# Reading an antibody interface on a *Pleurotus* MYND-type protein

The target is a MYND-type domain-containing protein from the mushroom genus *Pleurotus*.

Target sequence: MIPAASPGQETSVRQECKKLSFQALQTAHSGNHCAAEQLYLRIVRTKTCVFGAQSVETAASHNALGELYVKMNRLAEAESEFMTAVGIRSRAGPDHVFDAAVSRENLAQVYEMTRRILAAKNMRLLGAPNKILCAYYYCPRAVLSIVQLSTCGQCKAVFYCSDACQLKDWKPRHKRFCKAM

Starting antibody Fv, heavy chain (HC) and light chain (LC), each numbered sequentially: VH: EVQLQESGPSLVKPSQTLSLTCSVTGDSLTNDYWSWIRKFPGNKLEYMGYIFDEEDIYYHPSLKSRISITRDTSKNQYYLQLNSVTTEDTATYYCASLTGDVWGAGTTVTVSS VL: DIVLTQSPATLSVTPGDSVSLSCRASQSIGFVLHWYQQKSHESPRLLIKYASMLDSGIPSRFSGSGSGTDFTLSINSVETEDFGMYFCQQSTTEVVTFGGGTKLEIK

The two are predicted to dock like this:
Amino acid sequence: MIPAASPGQETSVRQECKKLSFQALQTAHSGNHCAAEQLYLRIVRTKTCVFGAQSVETAASHNALGELYVKMNRLAEAESEFMTAVGIRSRAGPDHVFDAAVSRENLAQVYEMTRRILAAKNMRLLGAPNKILCAYYYCPRAVLSIVQLSTCGQCKAVFYCSDACQLKDWKPRHKRFCKAM
Amino acid sequence: EVQLQESGPSLVKPSQTLSLTCSVTGDSLTNDYWSWIRKFPGNKLEYMGYIFDEEDIYYHPSLKSRISITRDTSKNQYYLQLNSVTTEDTATYYCASLTGDVWGAGTTVTVSS
Amino acid sequence: DIVLTQSPATLSVTPGDSVSLSCRASQSIGFVLHWYQQKSHESPRLLIKYASMLDSGIPSRFSGSGSGTDFTLSINSVETEDFGMYFCQQSTTEVVTFGGGTKLEIK
């Protein structure tokens, strides 16, 4: 077991991991997904050692790695990473409610992509009554209550804050996975 | 705190309709999804379906021809109706939240002549 | 339908023992497996969701693991209030199914 880091070491590691995370994003955007994966795995290992495997710092890197795996179409690995992030963030208290909802929505979208529509609905509804996100990626600013949201009329499993967000999400993403229940 | 309570007849004759009520207290019915589950003699559980509103209802395919789940938001209640029952519908019936974190106490229904 | 097979059917233990209960799915369900406890004369109680997420208020002696087709519920140091039935449930597809249950009883 590795000893806990000092406060100065934690600050230095946060700065280094932030730099590596930016590098991983740039590497992924250039199309080098394998190199980006190795950077994120290094970040996760470093944060696990310094902050602990159950820390919110580590959860953020699990969530980012899950997003990379979605881009790589490695959905089993994405599910595993998002499950870890959801587990940590859901217990992290009120300052992390939005981030927990982000990981739940990410995982629910993996369930959509793998045709597990009821699992997707149930994952989103873990945030009921008032900690659910609009599914349109560029919309969320805060969690919403179930009464502020509408579902897709076909599958009833995806929540939107407005018709505009539903329309914006349809062709780029949801249309491919939507099935009537 | 949210509480659920099942009510209805304990005995129903074959070919009749089984009707149960779930009363929800401690929160508005409109704030969640609500389920019916039953447990047969011999400890076998079966998920029957759920309701959110009149446009968002799910029924287990094996029951779809006989089951109806409805609600009355003014009474904060939702209901199970199971038509054309047989002795094989004898079970303890539970209401529960969709995610399974809140359950009623259950009500035992016997289908017998 | 996805069949969940629980084993053993009955597990007899002394309080203080640590135990593992098995649930196997007939096809891969990823992590979409939930564990319930039901004691005599009580309603089911959610313990674990999505294979490993402990539900709020559940003691830390309970844990879940597994993915794909093989899942385990573990109880570290069984207490007298833990005796009863344990069920796994999957909700991967539109058809929700339960396992047949494992009875945990005092030796």

Every structure and every binding outcome described here was computed, not measured.

## CDR-H2 and CDR-L3

Looked at HC Y50L with LC T93S today. Predicted call: reduces binding, by a wide margin. HC Y50 sits in CDR-H2, where its side chain had hydrogen-bonded to the target's K121, a lysine on a helix. Leucine has no polar group to offer, and L50 kept no lasting contact with the target. LC T93, in CDR-L3, had only grazed the target's L118, and S93 did the same. HC T99 also lost its contact with the target's L125. The lost hydrogen bond is a likely reason for the drop, though the edits were not tested apart. The parent sequence stayed as it was.

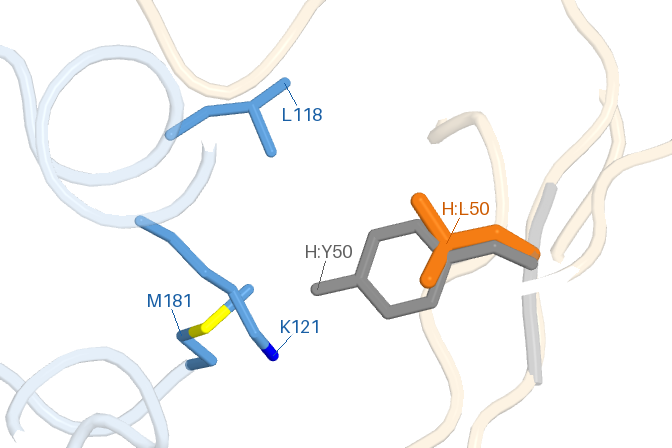
HC Y50L, with the old side chain in gray, the new one in orange and the target's L118, K121 and M181 in blue. In every panel, a dashed line is a polar contact in that particular model; the discussion ignores those that don't recur across predictions.

Adding HC Y50A and LC T92Y to the binder should make binding much weaker, according to the model. Alanine at HC 50 is too short and too plain to replace the tyrosine's hydrogen bond to the target's K121. LC T92, in CDR-L3, had rested against the target's R116, and tyrosine is a far bulkier side chain to fit there. The model did not settle on a trustworthy placement for this variant, so its new contacts can't be read, and the blame can't be divided between the two edits. Neither was kept.

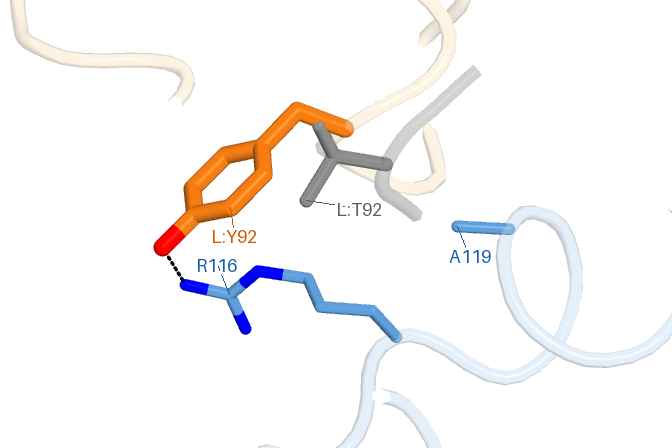
LC T92Y, shown with the target's R116 and A119.

## CDR-H1 alongside CDR-H2

HC Y33E with HC D56P is a predicted loss for binding, and a large one. HC Y33, in CDR-H1, had lain against the target's K121, L125 and I146. E33 formed a salt bridge with K121 but no longer reached I146. HC D56, in CDR-H2, had made its own salt bridge with K121 and touched K156; P56 held on to neither. Nearby, HC Y50 lost its hydrogen bond to K121, while HC E55 exchanged a backbone hydrogen bond to K156 for a salt bridge. Proline carries no charge, so one acid near K121 was probably gained only as another was lost. The parent sequence was unchanged.

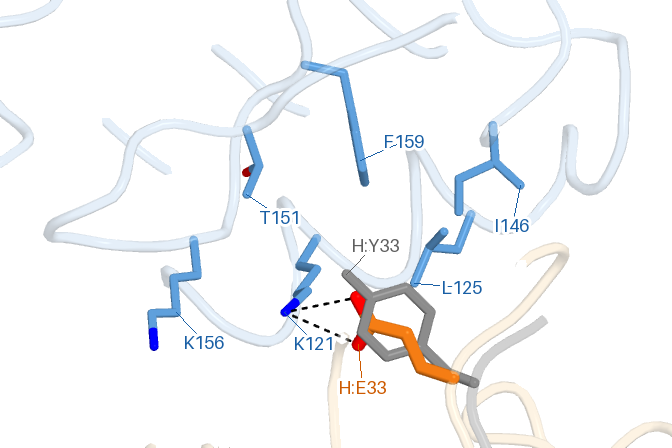
HC Y33E, shown with the target's K121, L125, I146, T151, K156 and F159.

HC Y33W plus HC Y50S against this target: probable impairment, and a severe one. Tryptophan keeps an aromatic ring at HC 33 but is larger than tyrosine, and may have been hard to fit among the target's K121, L125 and I146. Serine at HC 50 is still polar, yet much shorter than the tyrosine that had hydrogen-bonded to K121. The model gave no reliable placement, so what either new side chain touches remains unknown, as does each edit's share of the result. The parent sequence carried on without them.

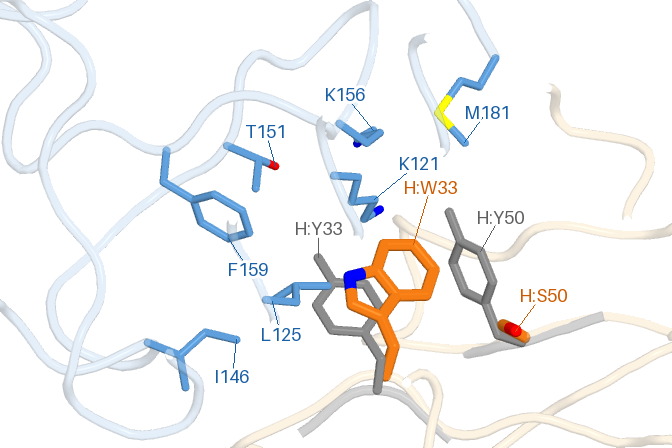
HC Y33W and HC Y50S, laid onto the earlier design's pose, with the target's K121, L125, I146, T151, K156, F159 and M181.

## CDR-H2, CDR-L1 and the loops beside them

Looked at HC F52Y with LC F31L today. Predicted call: enhances binding. HC 52, in CDR-H2, kept its contact with the target's I146, since tyrosine retains the aromatic ring and adds a polar hydroxyl. LC 31, in CDR-L1, kept its backbone hydrogen bond to the target's E79 and its contact with M83, while the smaller leucine let go of S80. Two backbone hydrogen bonds also appeared, from LC I29 to R116 and between LC T92 and A119. Those may account for part of the gain, but nothing shows which edit brought them. Both edits went into the new parent sequence.

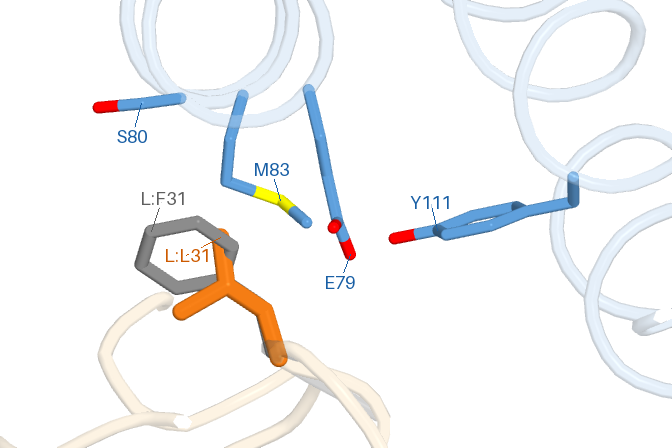
LC F31L, shown with the target's E79, S80, M83 and Y111.

Adding HC D56S and LC L31Y to the binder should make binding much weaker, the model suggests. Serine at HC 56 is neutral, so it could not keep the salt bridge that aspartate had formed with the target's K121. At LC 31, leucine had rested on the target's E79 and M83, and tyrosine restored an aromatic ring like that of the original phenylalanine. The modelled placement was too uncertain to interpret. Losing the charge at HC 56 is a plausible cause, but LC L31Y can't be cleared. The parent sequence kept D56 and L31.

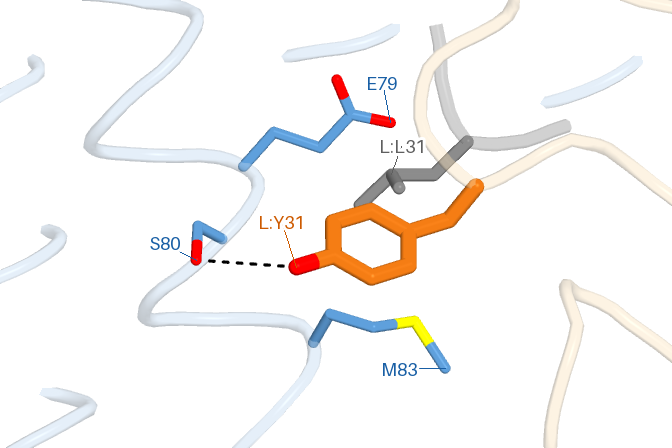
LC L31Y, shown with the target's E79, S80 and M83.

HC T99I with LC T92D is predicted to be binding-neutral. HC T99, in CDR-H3, had touched the target's L125 and L126, and the larger, greasier isoleucine reached N122 as well. LC D92 formed a salt bridge with the target's R116, opposite charges meeting. In return, LC T92's backbone hydrogen bonds with I117, L118 and A119 disappeared, as did hydrogen bonds made by LC I29 and LC S91. The gains and losses may simply have offset one another. With no clear advantage, the edits were not carried forward.

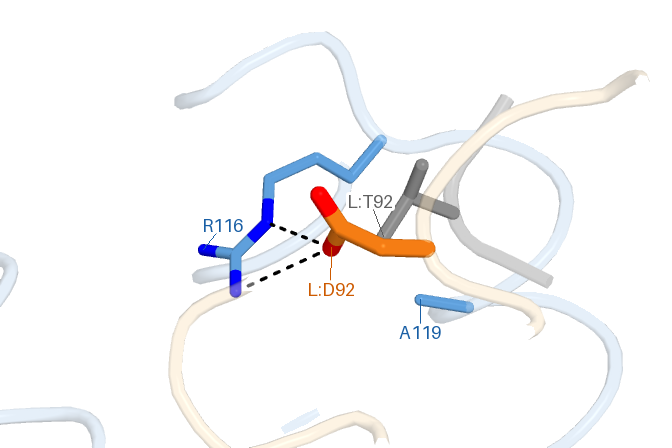
LC T92D, shown with the target's R116 and A119.

HC N31S plus HC D56N against this target: probable impairment, again large. HC N31, in CDR-H1, had rested on the target's P129, in a loop, and serine is a smaller side chain. HC D56N is a subtler swap: asparagine is close to aspartate in size but has no charge, so the salt bridge with the target's K121 could not survive. That makes the lost charge a reasonable suspect. Still, the model placed this variant without confidence, and the serine may have contributed. The parent sequence remained in place.

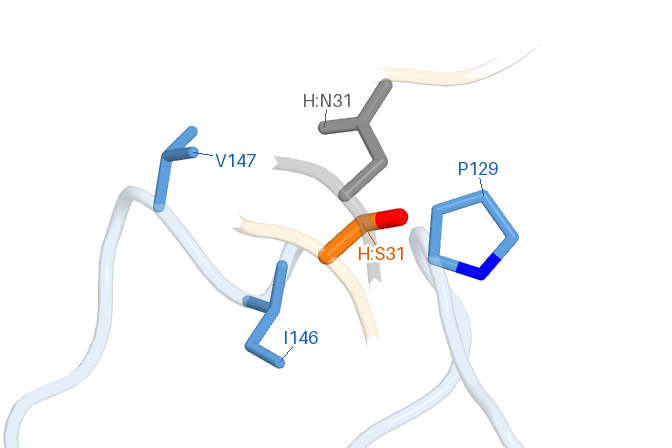
HC N31S, laid onto the earlier design's pose, with the target's P129, I146 and V147.

## The tyrosines at HC 33 and LC 50

Looked at HC Y33L with LC Y50A today. Predicted call: reduces binding. L33 still met the target's L125 and I146 but lost K121. The bigger change was in CDR-L2, where LC Y50 had touched the target's M83, Y111, M123 and L126, and its side chain had hydrogen-bonded to the backbone of A119 and M123. A50 kept no lasting contact at all, as might be expected of so small a side chain. The whole binder also shifted. HC Y52 gained a hydrogen bond to the backbone of I146 and HC E55 a salt bridge with K156, but these did not make up the predicted difference. The parent sequence held.

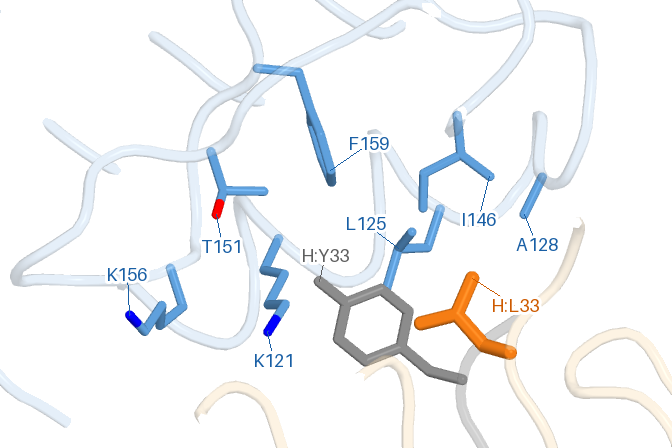
HC Y33L, shown with the target's K121, L125, A128, I146, T151, K156 and F159.

Adding HC Y52L and LC T92D to the binder should make binding much weaker, by the model's estimate. L52 only skimmed the target's I146, where the aromatic Y52 had made fuller contact. LC D92 again formed a salt bridge with the target's R116 and again gave up its backbone hydrogen bonds with I117, L118 and A119. Backbone hydrogen bonds from LC I29, LC L31 and LC S91 went too, though HC Y33 gained one to K121. LC T92D had been roughly neutral alongside a different edit, so HC Y52L is the likelier culprit, without being proven. Neither edit was adopted.

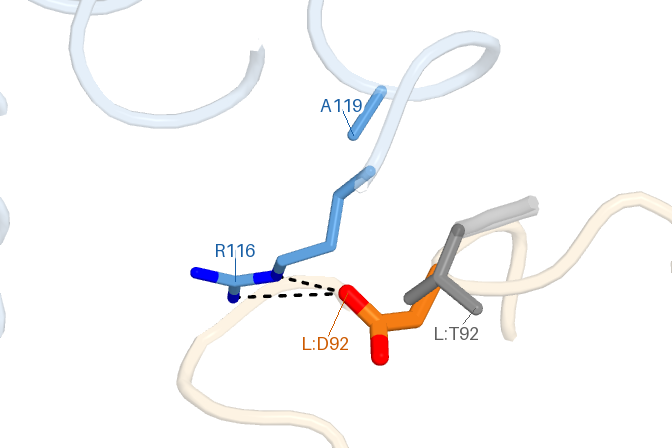
LC T92D, here paired with HC Y52L, shown with the target's R116 and A119.

HC Y33R with LC Y50H is a predicted loss for binding, and a large one. Arginine at HC 33 would bring positive charge to a spot where tyrosine had touched the target's K121, so repulsion is a fair guess. Histidine at LC 50 is aromatic and polar but smaller than the tyrosine that had spanned M83, Y111, M123 and L126. No dependable placement came out of the model, so neither idea can be checked against contacts. Both tyrosines stayed in the parent sequence.

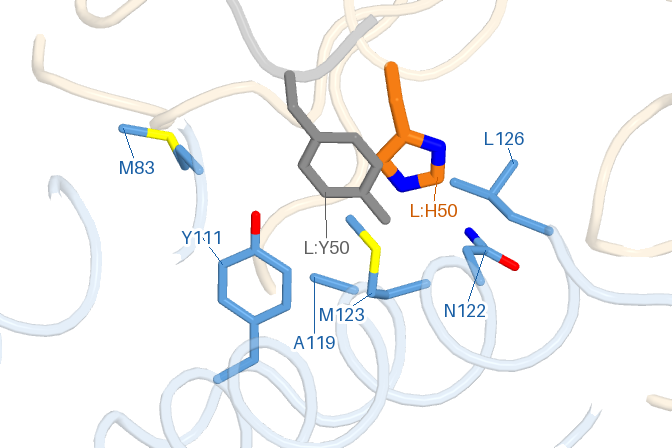
LC Y50H, shown with the target's M83, Y111, A119, N122, M123 and L126.

## CDR-H3 and its neighbors

HC E55R plus HC T99L against this target: probable improvement. HC E55, in CDR-H2, had made a backbone hydrogen bond to the target's K156; R55 merely brushed that lysine. In CDR-H3, L99 touched the target's N122 and L126, where T99 had met L125 and L126. HC Y50 also gained contact with L118. Leucine offers more nonpolar surface than threonine, which may have helped beside L126, but the contacts don't fully explain the gain, and the edits were not separated. Both joined the parent sequence.

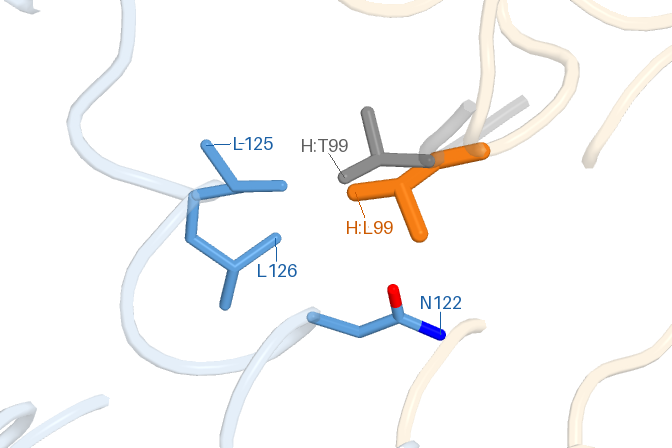
HC T99L, shown with the target's N122, L125 and L126.

Looked at HC L99N with LC T93R today. Predicted call: does nothing much to binding. N99 made only faint contact with the target's N122, L125 and L126, as a polar side chain might beside leucines. LC R93 did more than threonine had, resting on the target's R116 and forming a backbone-to-backbone hydrogen bond with L118. Elsewhere, HC Y50 lost L118, LC K49 lost L126 and LC Y50 lost Y111. The new light-chain contacts may have covered for the losses. The parent sequence kept L99 and T93.

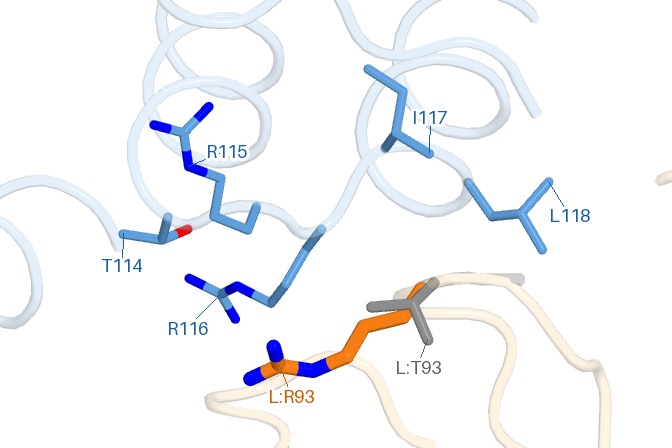
LC T93R, shown with the target's T114, R115, R116, I117 and L118.

Adding HC D32H and HC L98M to the binder should make binding tighter, the model predicts. HC D32, in CDR-H1, had held no lasting contact, and H32 just grazed the target's A128 and P129. In CDR-H3, M98 kept the target's L125 and added K121, perhaps because methionine is long and flexible. HC L99 regained L125. Some contacts went the other way: HC Y50 left L118, LC Y50 lost its hydrogen bond to the backbone of A119, and LC M53 let go of V86. The credit can't be split, but both edits entered the parent sequence.

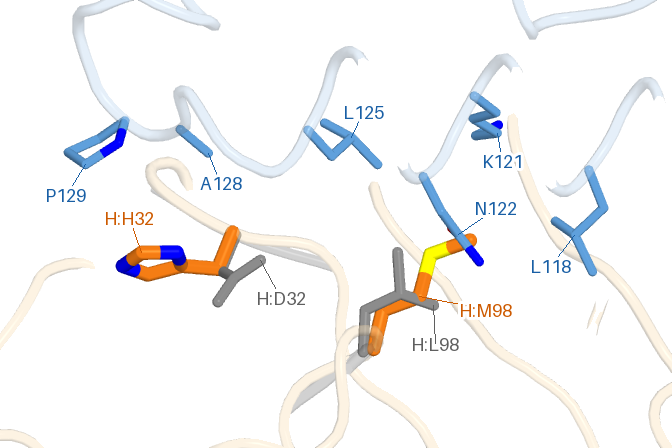
HC L98M and HC D32H, shown with the target's L118, K121, N122, L125, A128 and P129.

HC Y50K with HC L99F is a predicted loss for binding, and a large one. Lysine at HC 50 would set a positive charge near the target's K121, where tyrosine had both touched and hydrogen-bonded, so like charges probably repelled. Phenylalanine at HC 99 is nonpolar, like leucine, but bulkier, in a place where L99 had already met N122, L125 and L126. The model's placement was not reliable enough to show which edit did the harm. The parent sequence stood.

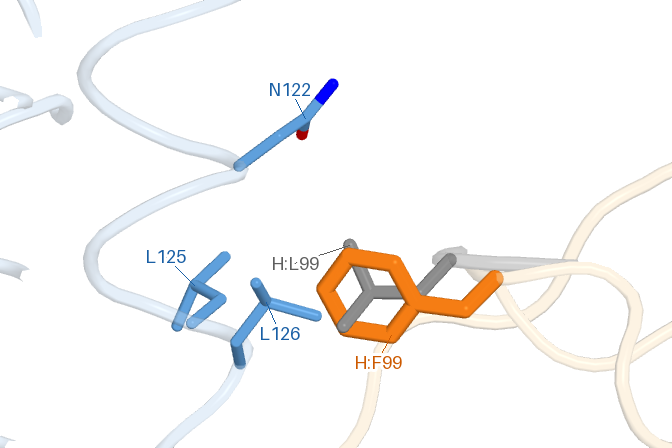
HC L99F, shown with the target's N122, L125 and L126.

HC N31D plus HC Y33I against this target: probable impairment, and a marked one. D31 still rested on the target's P129, as N31 had. I33 kept K121 and L125 but lost I146, perhaps because isoleucine is smaller than tyrosine. The effects spread: HC M98 lost its contacts with K121 and L125, and HC Y50 no longer lay against K121, though it gained L118. The contacts point toward HC Y33I more than HC N31D, without isolating either. The parent sequence was kept.

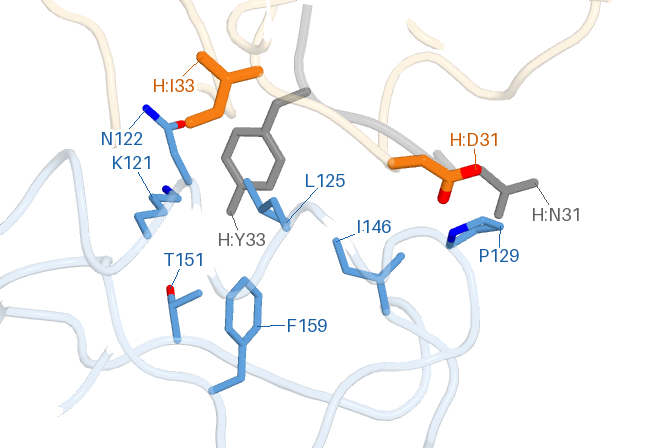
HC Y33I and HC N31D, shown with the target's K121, N122, L125, P129, I146, T151 and F159.

## The whole interface

The best design overall was the variant that added HC D32H and HC L98M. It also carried HC F52Y, LC F31L, HC E55R and HC T99L, and its predicted binding was far stronger than the starting antibody's.

Final design, HC and LC: VH: EVQLQESGPSLVKPSQTLSLTCSVTGDSLTNHYWSWIRKFPGNKLEYMGYIYDERDIYYHPSLKSRISITRDTSKNQYYLQLNSVTTEDTATYYCASMLGDVWGAGTTVTVSS VL: DIVLTQSPATLSVTPGDSVSLSCRASQSIGLVLHWYQQKSHESPRLLIKYASMLDSGIPSRFSGSGSGTDFTLSINSVETEDFGMYFCQQSTTEVVTFGGGTKLEIK

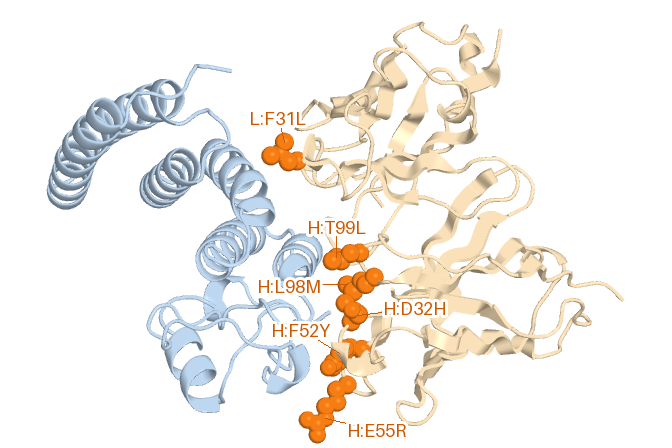
The whole final complex, with the target in pale blue, the binder in pale orange and the side chains that differ from the start as orange spheres.

## What this target wants from a binder

The predictions favor a heavy chain built around the target's K121. HC D56 supplied a negative charge there, and every neutral replacement came with a large predicted loss. HC Y50 supplied a hydrogen bond, and leucine, alanine, serine and lysine all fared badly. HC Y33 bridged K121, L125 and I146, and no replacement matched it, whether acidic, basic, aliphatic or a larger aromatic. All these edits had partners, so the pattern is suggestive, not proof.

Beside I146, the predictions favor an aromatic side chain at HC 52, ideally tyrosine. In CDR-H3, they favor medium-sized nonpolar side chains, methionine at 98 and leucine at 99, near L125 and L126. Position 99 looked forgiving, except in the variant with phenylalanine, which also carried HC Y50K.

On the light chain, Y50 appears worth keeping for its broad contacts and its hydrogen bond to the target's backbone. Leucine suited position 31, beside E79 and M83. At LC 92, a salt bridge with R116 brought no predicted gain when it cost backbone hydrogen bonds, so the original threonine looks sound.

What to avoid, on these predictions, is removing the acid at HC 56, adding positive charge at HC 33 or HC 50, or trimming the key tyrosines. The benefits of HC E55R and HC D32H remain less certain, since each arrived with a CDR-H3 edit and made only slight contact itself.